Engineer: This site on a PPOX class F420-dependent enzyme mixes exposed backbone, basic side chains and greasy aromatic and aliphatic patches. How does a minibinder satisfy the polar groups while covering the nonpolar ones?

The target sequence is: MLLPNEKYLSLRTFRKSGAGVDTPVWFASDYNKKLYIFSAGNAGKIKRLRNSSKSEVTRCDFKGGSLGKWLNCQAFLVEDPAEAERAHSLLISKYGWSMLLTDILSKITGRFPRRIYIRVEL

The starting binder is: NLLEKLKILKKIFLEFVEEYLEAALSDNGEVDFEQNFASFVLSFKELIKDVDNKEEIKILFDEFLEYYSELVDIVDEVEEIKEKNQ

Analyst: It begins with three helices, the second lying against the target's strands and the loop before it offering acidic side chains. Every structure and binding effect here is computed, not measured.

Engineer: What does L42→W/S43→Q/D76→G do?

Analyst: Computed binding holds level, so the starting design remains the running best. In helix 2, W42 keeps target W26 but trades Y8 and F62 for K7, Y95 and S98, while position 43 still only grazes target F62. In helix 3, G76 gives up the salt bridge to target R111. Gains and losses may cancel.

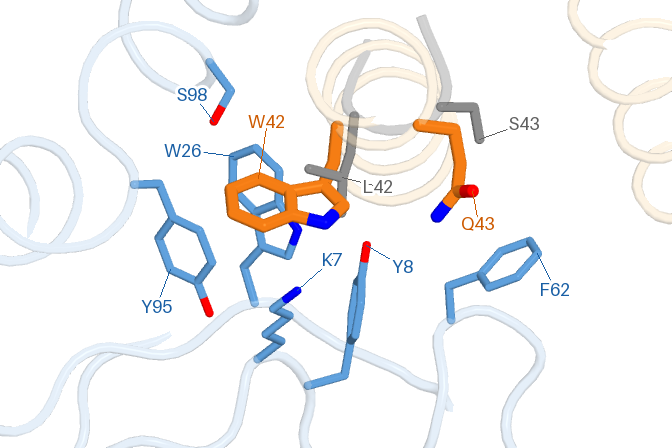
Close-up of L42→W/S43→Q with target K7, Y8, W26, F62, Y95 and S98, showing old side chains in gray, new ones in orange and target residues in blue. Only one of the repeated predictions is pictured each time, with dashes for its possible hydrogen bonds; the text follows the consensus of the predictions, so the two can differ.

Engineer: And I48→V, in helix 2?

Analyst: There is no real change in computed binding, and the mutant is set aside. Isoleucine only brushes target W97, and the shorter valine loses that touch, which apparently matters little.

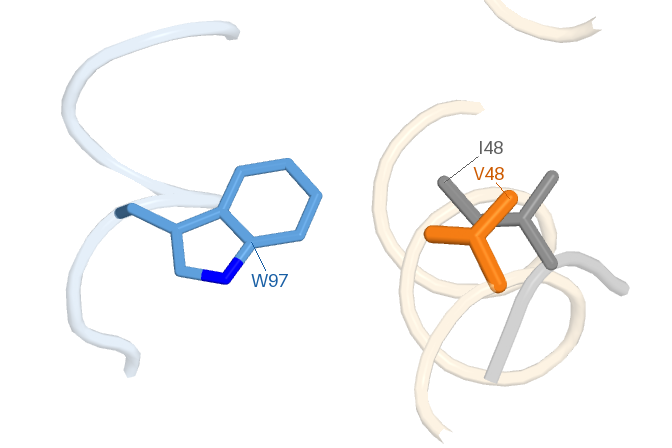
Close-up of I48→V with target W97.

Engineer: What about E34→M/Y68→F?

Analyst: Computed binding goes down, and the mutant is dropped. Its pose is too uncertain to read new contacts from. In the running best, E34 of helix 2 forms a salt bridge with target R115 and a hydrogen bond with S106, while Y68 of helix 3 rests on target L105. Methionine cannot replace those polar links, a plausible cause, though the two substitutions are not separated.

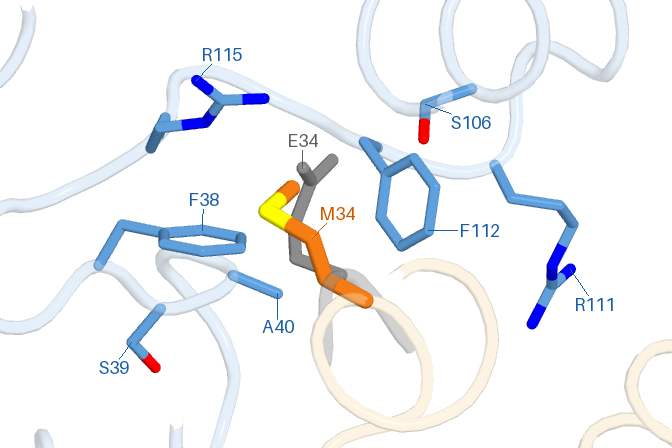
Close-up of E34→M with target F38, S39, A40, S106, R111, F112 and R115.

Engineer: How does E19→S/A23→R fare, in helix 1?

Analyst: Computed binding goes up, making this the running best. S19 gives up a salt bridge with target K63, but R23 reaches the backbone of target D22 with a hydrogen bond, where alanine had no steady contact. Binder F16 and S39 also settle against target F62 and Y8, respectively, while binder E79 loses its salt bridge to target R111. Arginine's reach may help, but the credit belongs to the pair.

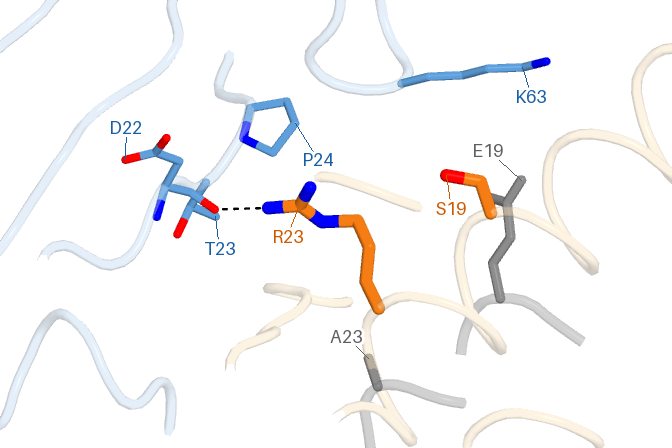
Close-up of E19→S/A23→R with target D22, T23, P24 and K63.

Engineer: What happens with F16→H, in the same helix?

Analyst: Computed binding goes up sharply, and H16 is carried forward. Both rings lie against target F62, and elsewhere binder S39 gains a hydrogen bond to target Y8. A smaller, more polar ring may suit this spot, although the contacts hardly explain so large a gain.

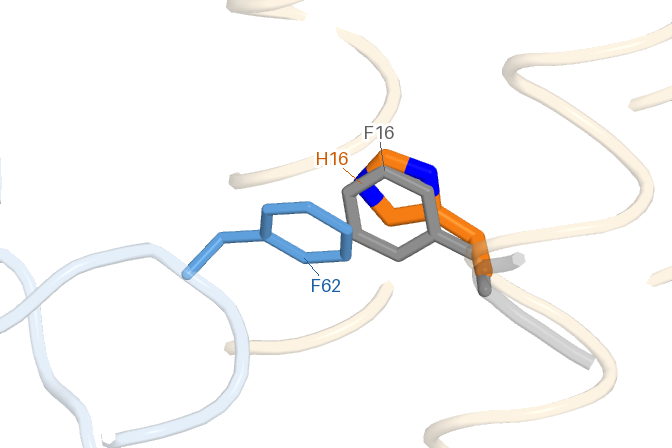
Close-up of F16→H with target F62.

Engineer: And N28→D, in the loop before helix 2?

Analyst: Up goes computed binding, so D28 joins the running best. Asparagine skims target R15, and aspartate skims R15 and V21, while binder D32 gains contact with target A43. A negative charge near arginine could be favorable, but no steady salt bridge appears.

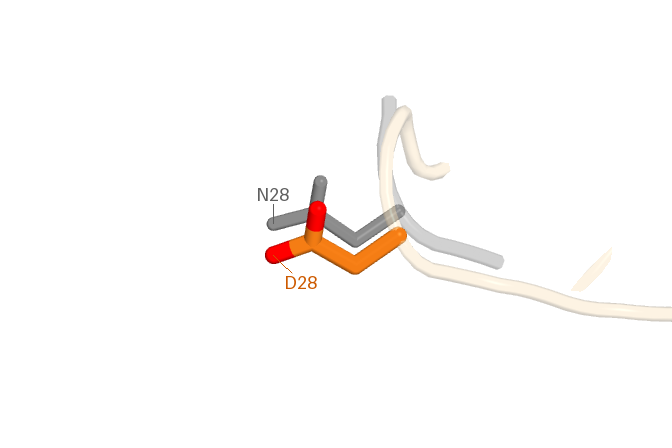
Close-up of N28→D, with no target residue near enough to be drawn.

Engineer: What about its neighbor, G29→S?

Analyst: Computed binding goes down, and glycine stays. Serine adds faint contact with target V21 and D22 where there was none, but binder E30 comes away from target V21 and T23, and binder D32 from A43. Glycine allows unusual backbone angles, so replacing it may unsettle the loop in this particular sequence.

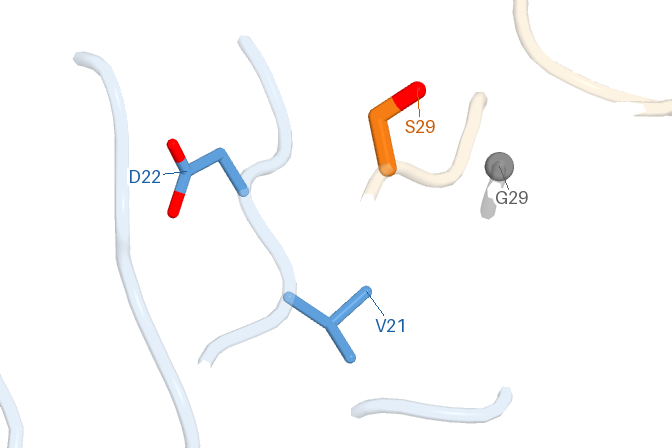
Close-up of G29→S with target V21 and D22.

Engineer: What does Q35→A do, in helix 2?

Analyst: It sends computed binding down steeply and is discarded. Glutamine lies against target V25 and F38 and hydrogen-bonds to the backbone of W26 and F38. Alanine has neither the reach nor the amide, and only grazes target P24 and V25. Binder D28 gains a salt bridge to target R15, but that evidently cannot make up for leaving those backbone groups unpartnered.

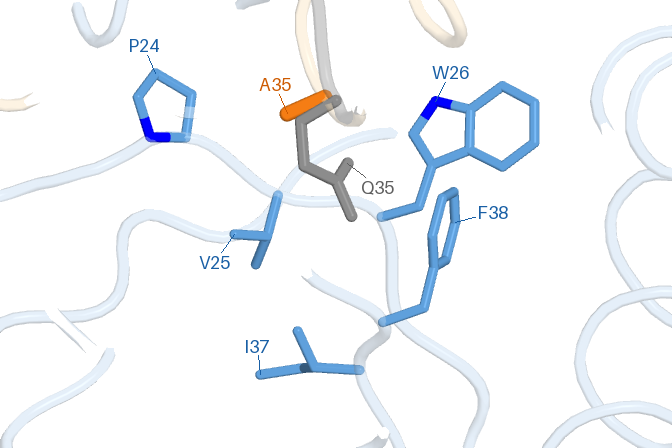
Close-up of Q35→A with target P24, V25, W26, I37 and F38.

Engineer: How about V17→K/G29→S/F33→S?

Analyst: Computed binding goes up, and all three enter the running best. Position 17, in helix 1, has no steady target contact before or after. Early in helix 2, F33 lay against target A40, N42 and R111, whereas S33 hydrogen-bonds to R111. S29 again skims target V21 and D22, but now binder D27 bonds through its backbone to target R15. Binder E30 gains a backbone-to-backbone bond with target D22 and a salt bridge with K45. Since G29→S alone lowered computed binding, its companions may outweigh its cost or let the loop settle differently.

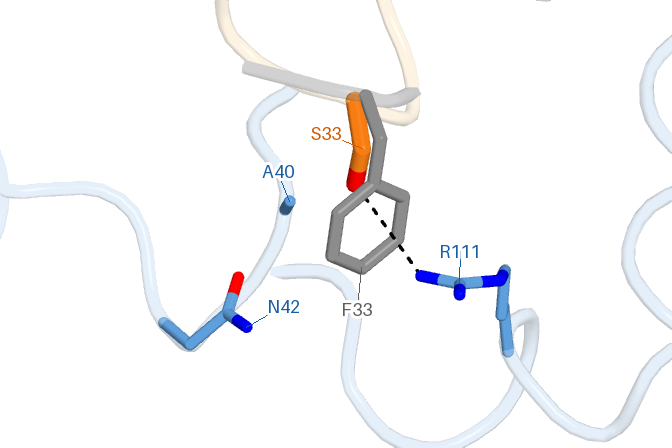
Close-up of F33→S with target A40, N42 and R111.

Engineer: And K10→E/D52→K/E63→L?

Analyst: Computed binding stays about the same, so none is kept. These positions, in helix 1, the loop after helix 2, and helix 3, have no steady target contact in either form. That probably explains why even charge reversals pass unnoticed.

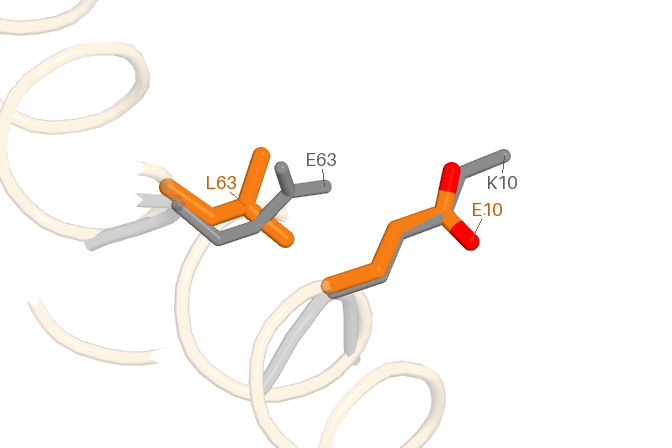
Close-up of K10→E/E63→L, with no target residue near enough to be drawn.

Engineer: What comes of E30→D/Q35→D/I48→S?

Analyst: Computed binding goes down a long way, and the running best stands. In the loop, the shorter D30 keeps the salt bridge to target R48 and touches V21, but loses the K45 salt bridge and the bonds to the backbone of D22, G44 and K45. In helix 2, D35 pairs with target K45 but forfeits the backbone bonds to W26 and F38, and S48 leaves target W97. The loss at 35 echoes Q35→A, suggesting that charge pairing is a poor substitute for backbone bonds, though any of the three could contribute.

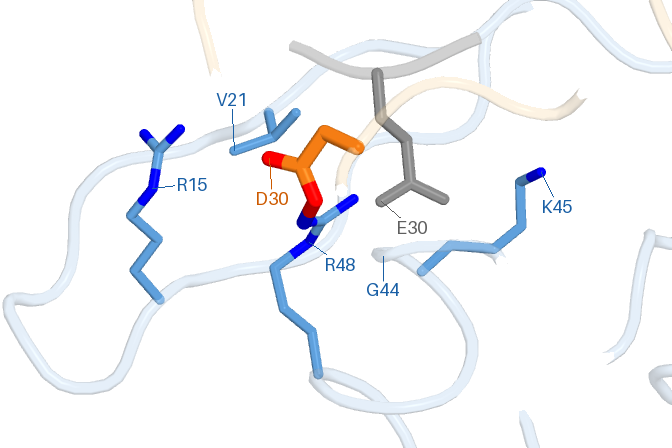
Close-up of E30→D, the old binder laid onto the new pose, with target R15, V21, G44, K45 and R48.

Engineer: What about N36→F/K49→S, in helix 2?

Analyst: The pair leaves computed binding essentially unchanged and is not retained. Neither position engages the target steadily, before or after. Binder E30 loses its salt bridge to target K45, and binder S39 its hydrogen bond to target Y8, so neither link looks indispensable.

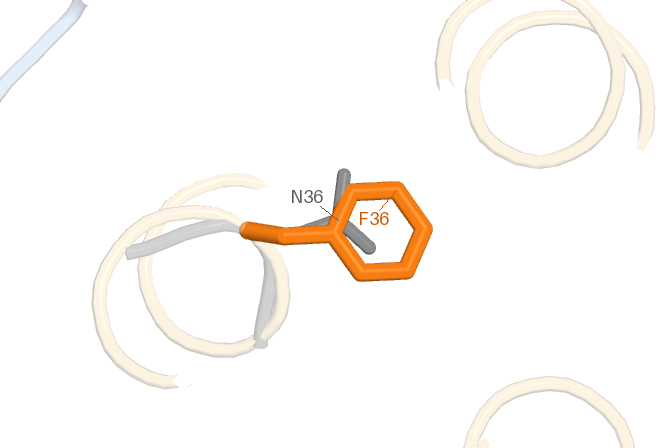
Close-up of N36→F, with no target residue near enough to be drawn.

Engineer: And E34→A/F37→H/D76→V?

Analyst: With these, computed binding goes down, so they are left behind. In helix 2, A34 keeps only target F38, losing the bonds to S106 and R115, and H37 abandons phenylalanine's contact with target R111. In helix 3, V76 cannot form the R111 salt bridge. An earlier mutant lost that bridge without net cost, whereas both mutants lacking E34 fare worse. That points toward E34 without isolating it.

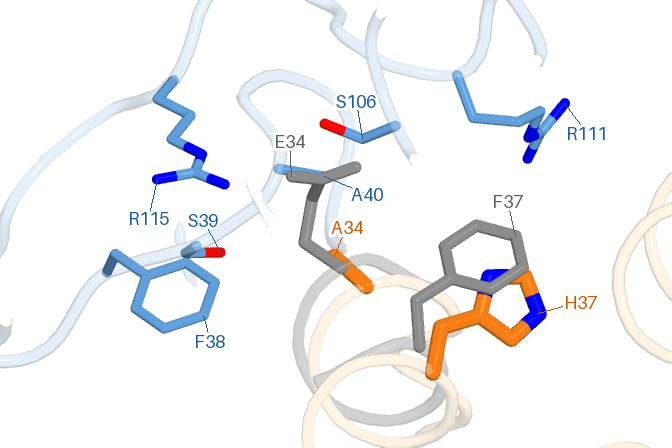
Close-up of E34→A/F37→H with target F38, S39, A40, S106, R111 and R115.

Engineer: How does N1→M/V41→T turn out?

Analyst: Computed binding goes down heavily, and the mutant is rejected. Position 1, at the chain's start, has no steady target contact either way. In helix 2, T41 meets target S98 and L101 just as valine does, while binder E30 loses its salt bridge to target K45. A hydroxyl in place of a methyl may be costly against leucine, but that is an inference, and the contacts do not account for the size of the drop.

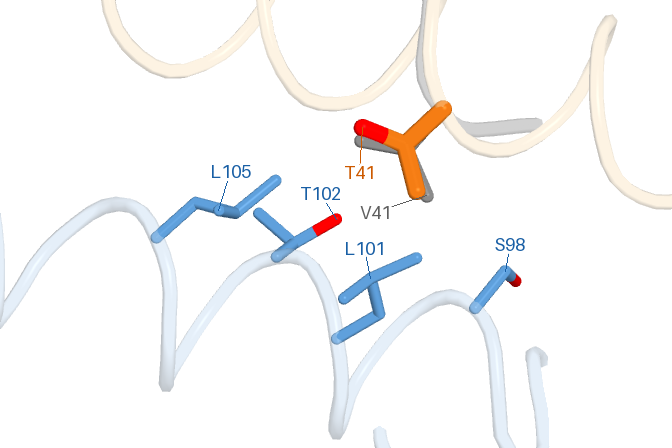
Close-up of V41→T with target S98, L101, T102 and L105.

Engineer: What does A38→K do, in the same helix?

Analyst: It drives computed binding far down, so alanine stays. A38 sits against target W26 and F38. Lysine keeps both and reaches target T102, but finds no salt bridge. It probably crowds a long, charged side chain into a snug, largely nonpolar space.

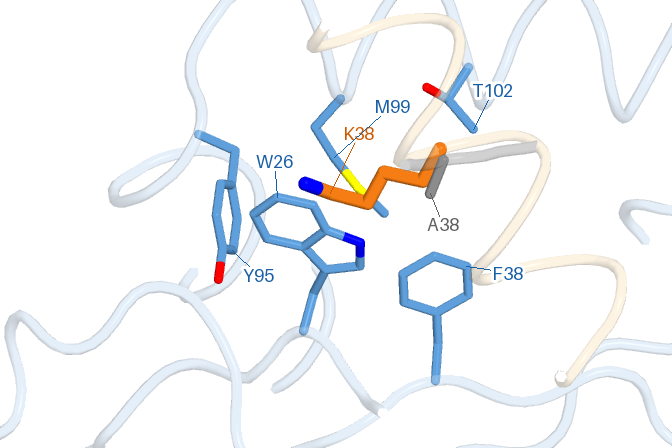
Close-up of A38→K with target W26, F38, Y95, M99 and T102.

Engineer: And N53→D, in the loop after helix 2?

Analyst: Computed binding is effectively flat, and the substitution is not adopted. Neither side chain makes steady contact with the target, so the added charge presumably has little to act on.

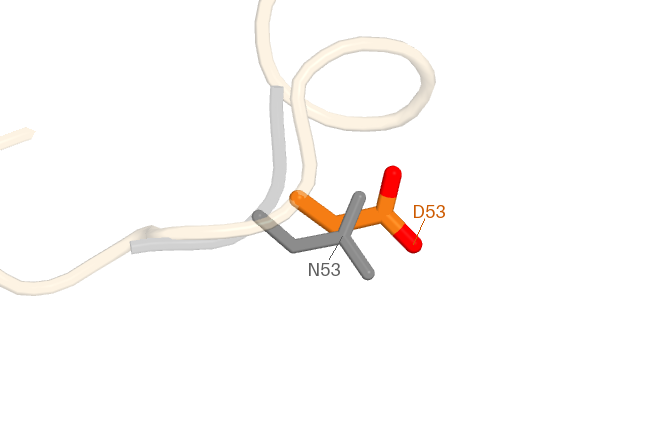
Close-up of N53→D, with no target residue near enough to be drawn.

Engineer: Which design comes out best overall?

Analyst: The one carrying F16→H/V17→K/E19→S/A23→R/N28→D/G29→S/F33→S. Its computed binding is far above the start's, and its interface is predicted with confidence.

Its sequence is: NLLEKLKILKKIFLEHKESYLERALSDDSEVDSEQNFASFVLSFKELIKDVDNKEEIKILFDEFLEYYSELVDIVDEVEEIKEKNQ

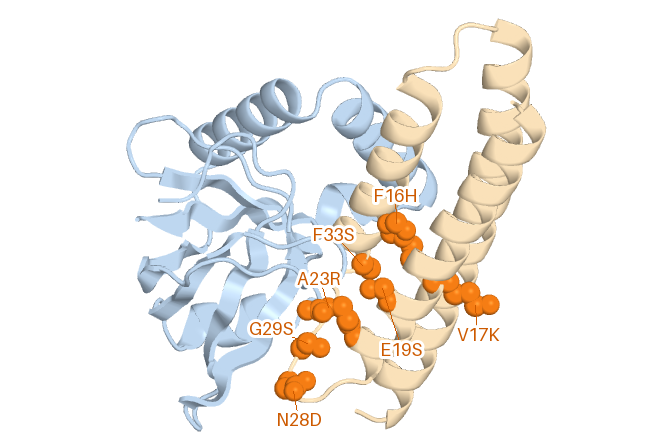
The whole final complex, with the target pale blue, the binder pale orange and side chains that differ from the start as orange spheres.

Engineer: So what does this target want from a binder?

Analyst: The predictions favor a helix 2 that matches each patch it crosses. The clearest cases are Q35, whose amide bonds to target backbone, and a small A38 against target W26 and F38. Combined substitutions also suggest a nonpolar V41 against target L101 and an acidic E34 for target S106 and R115.

Around that core, they favor histidine at 16 beside target F62 and an acidic loop, with D28 near target R15 and, less certainly, a full-length E30 reaching target backbone and R48. S19 with R23, and K17 with S29 and S33, are supported only as sets. Helix 3 covers target L101, L105 and T109 with F61, F64, Y68 and V72, though their individual worth is untested.

The predictions argue against shortening the side chains that reach target backbone, putting bulk, charge or a hydroxyl into the nonpolar center, and introducing S29 alone. Substitutions confined to positions away from the target leave computed binding about where it is.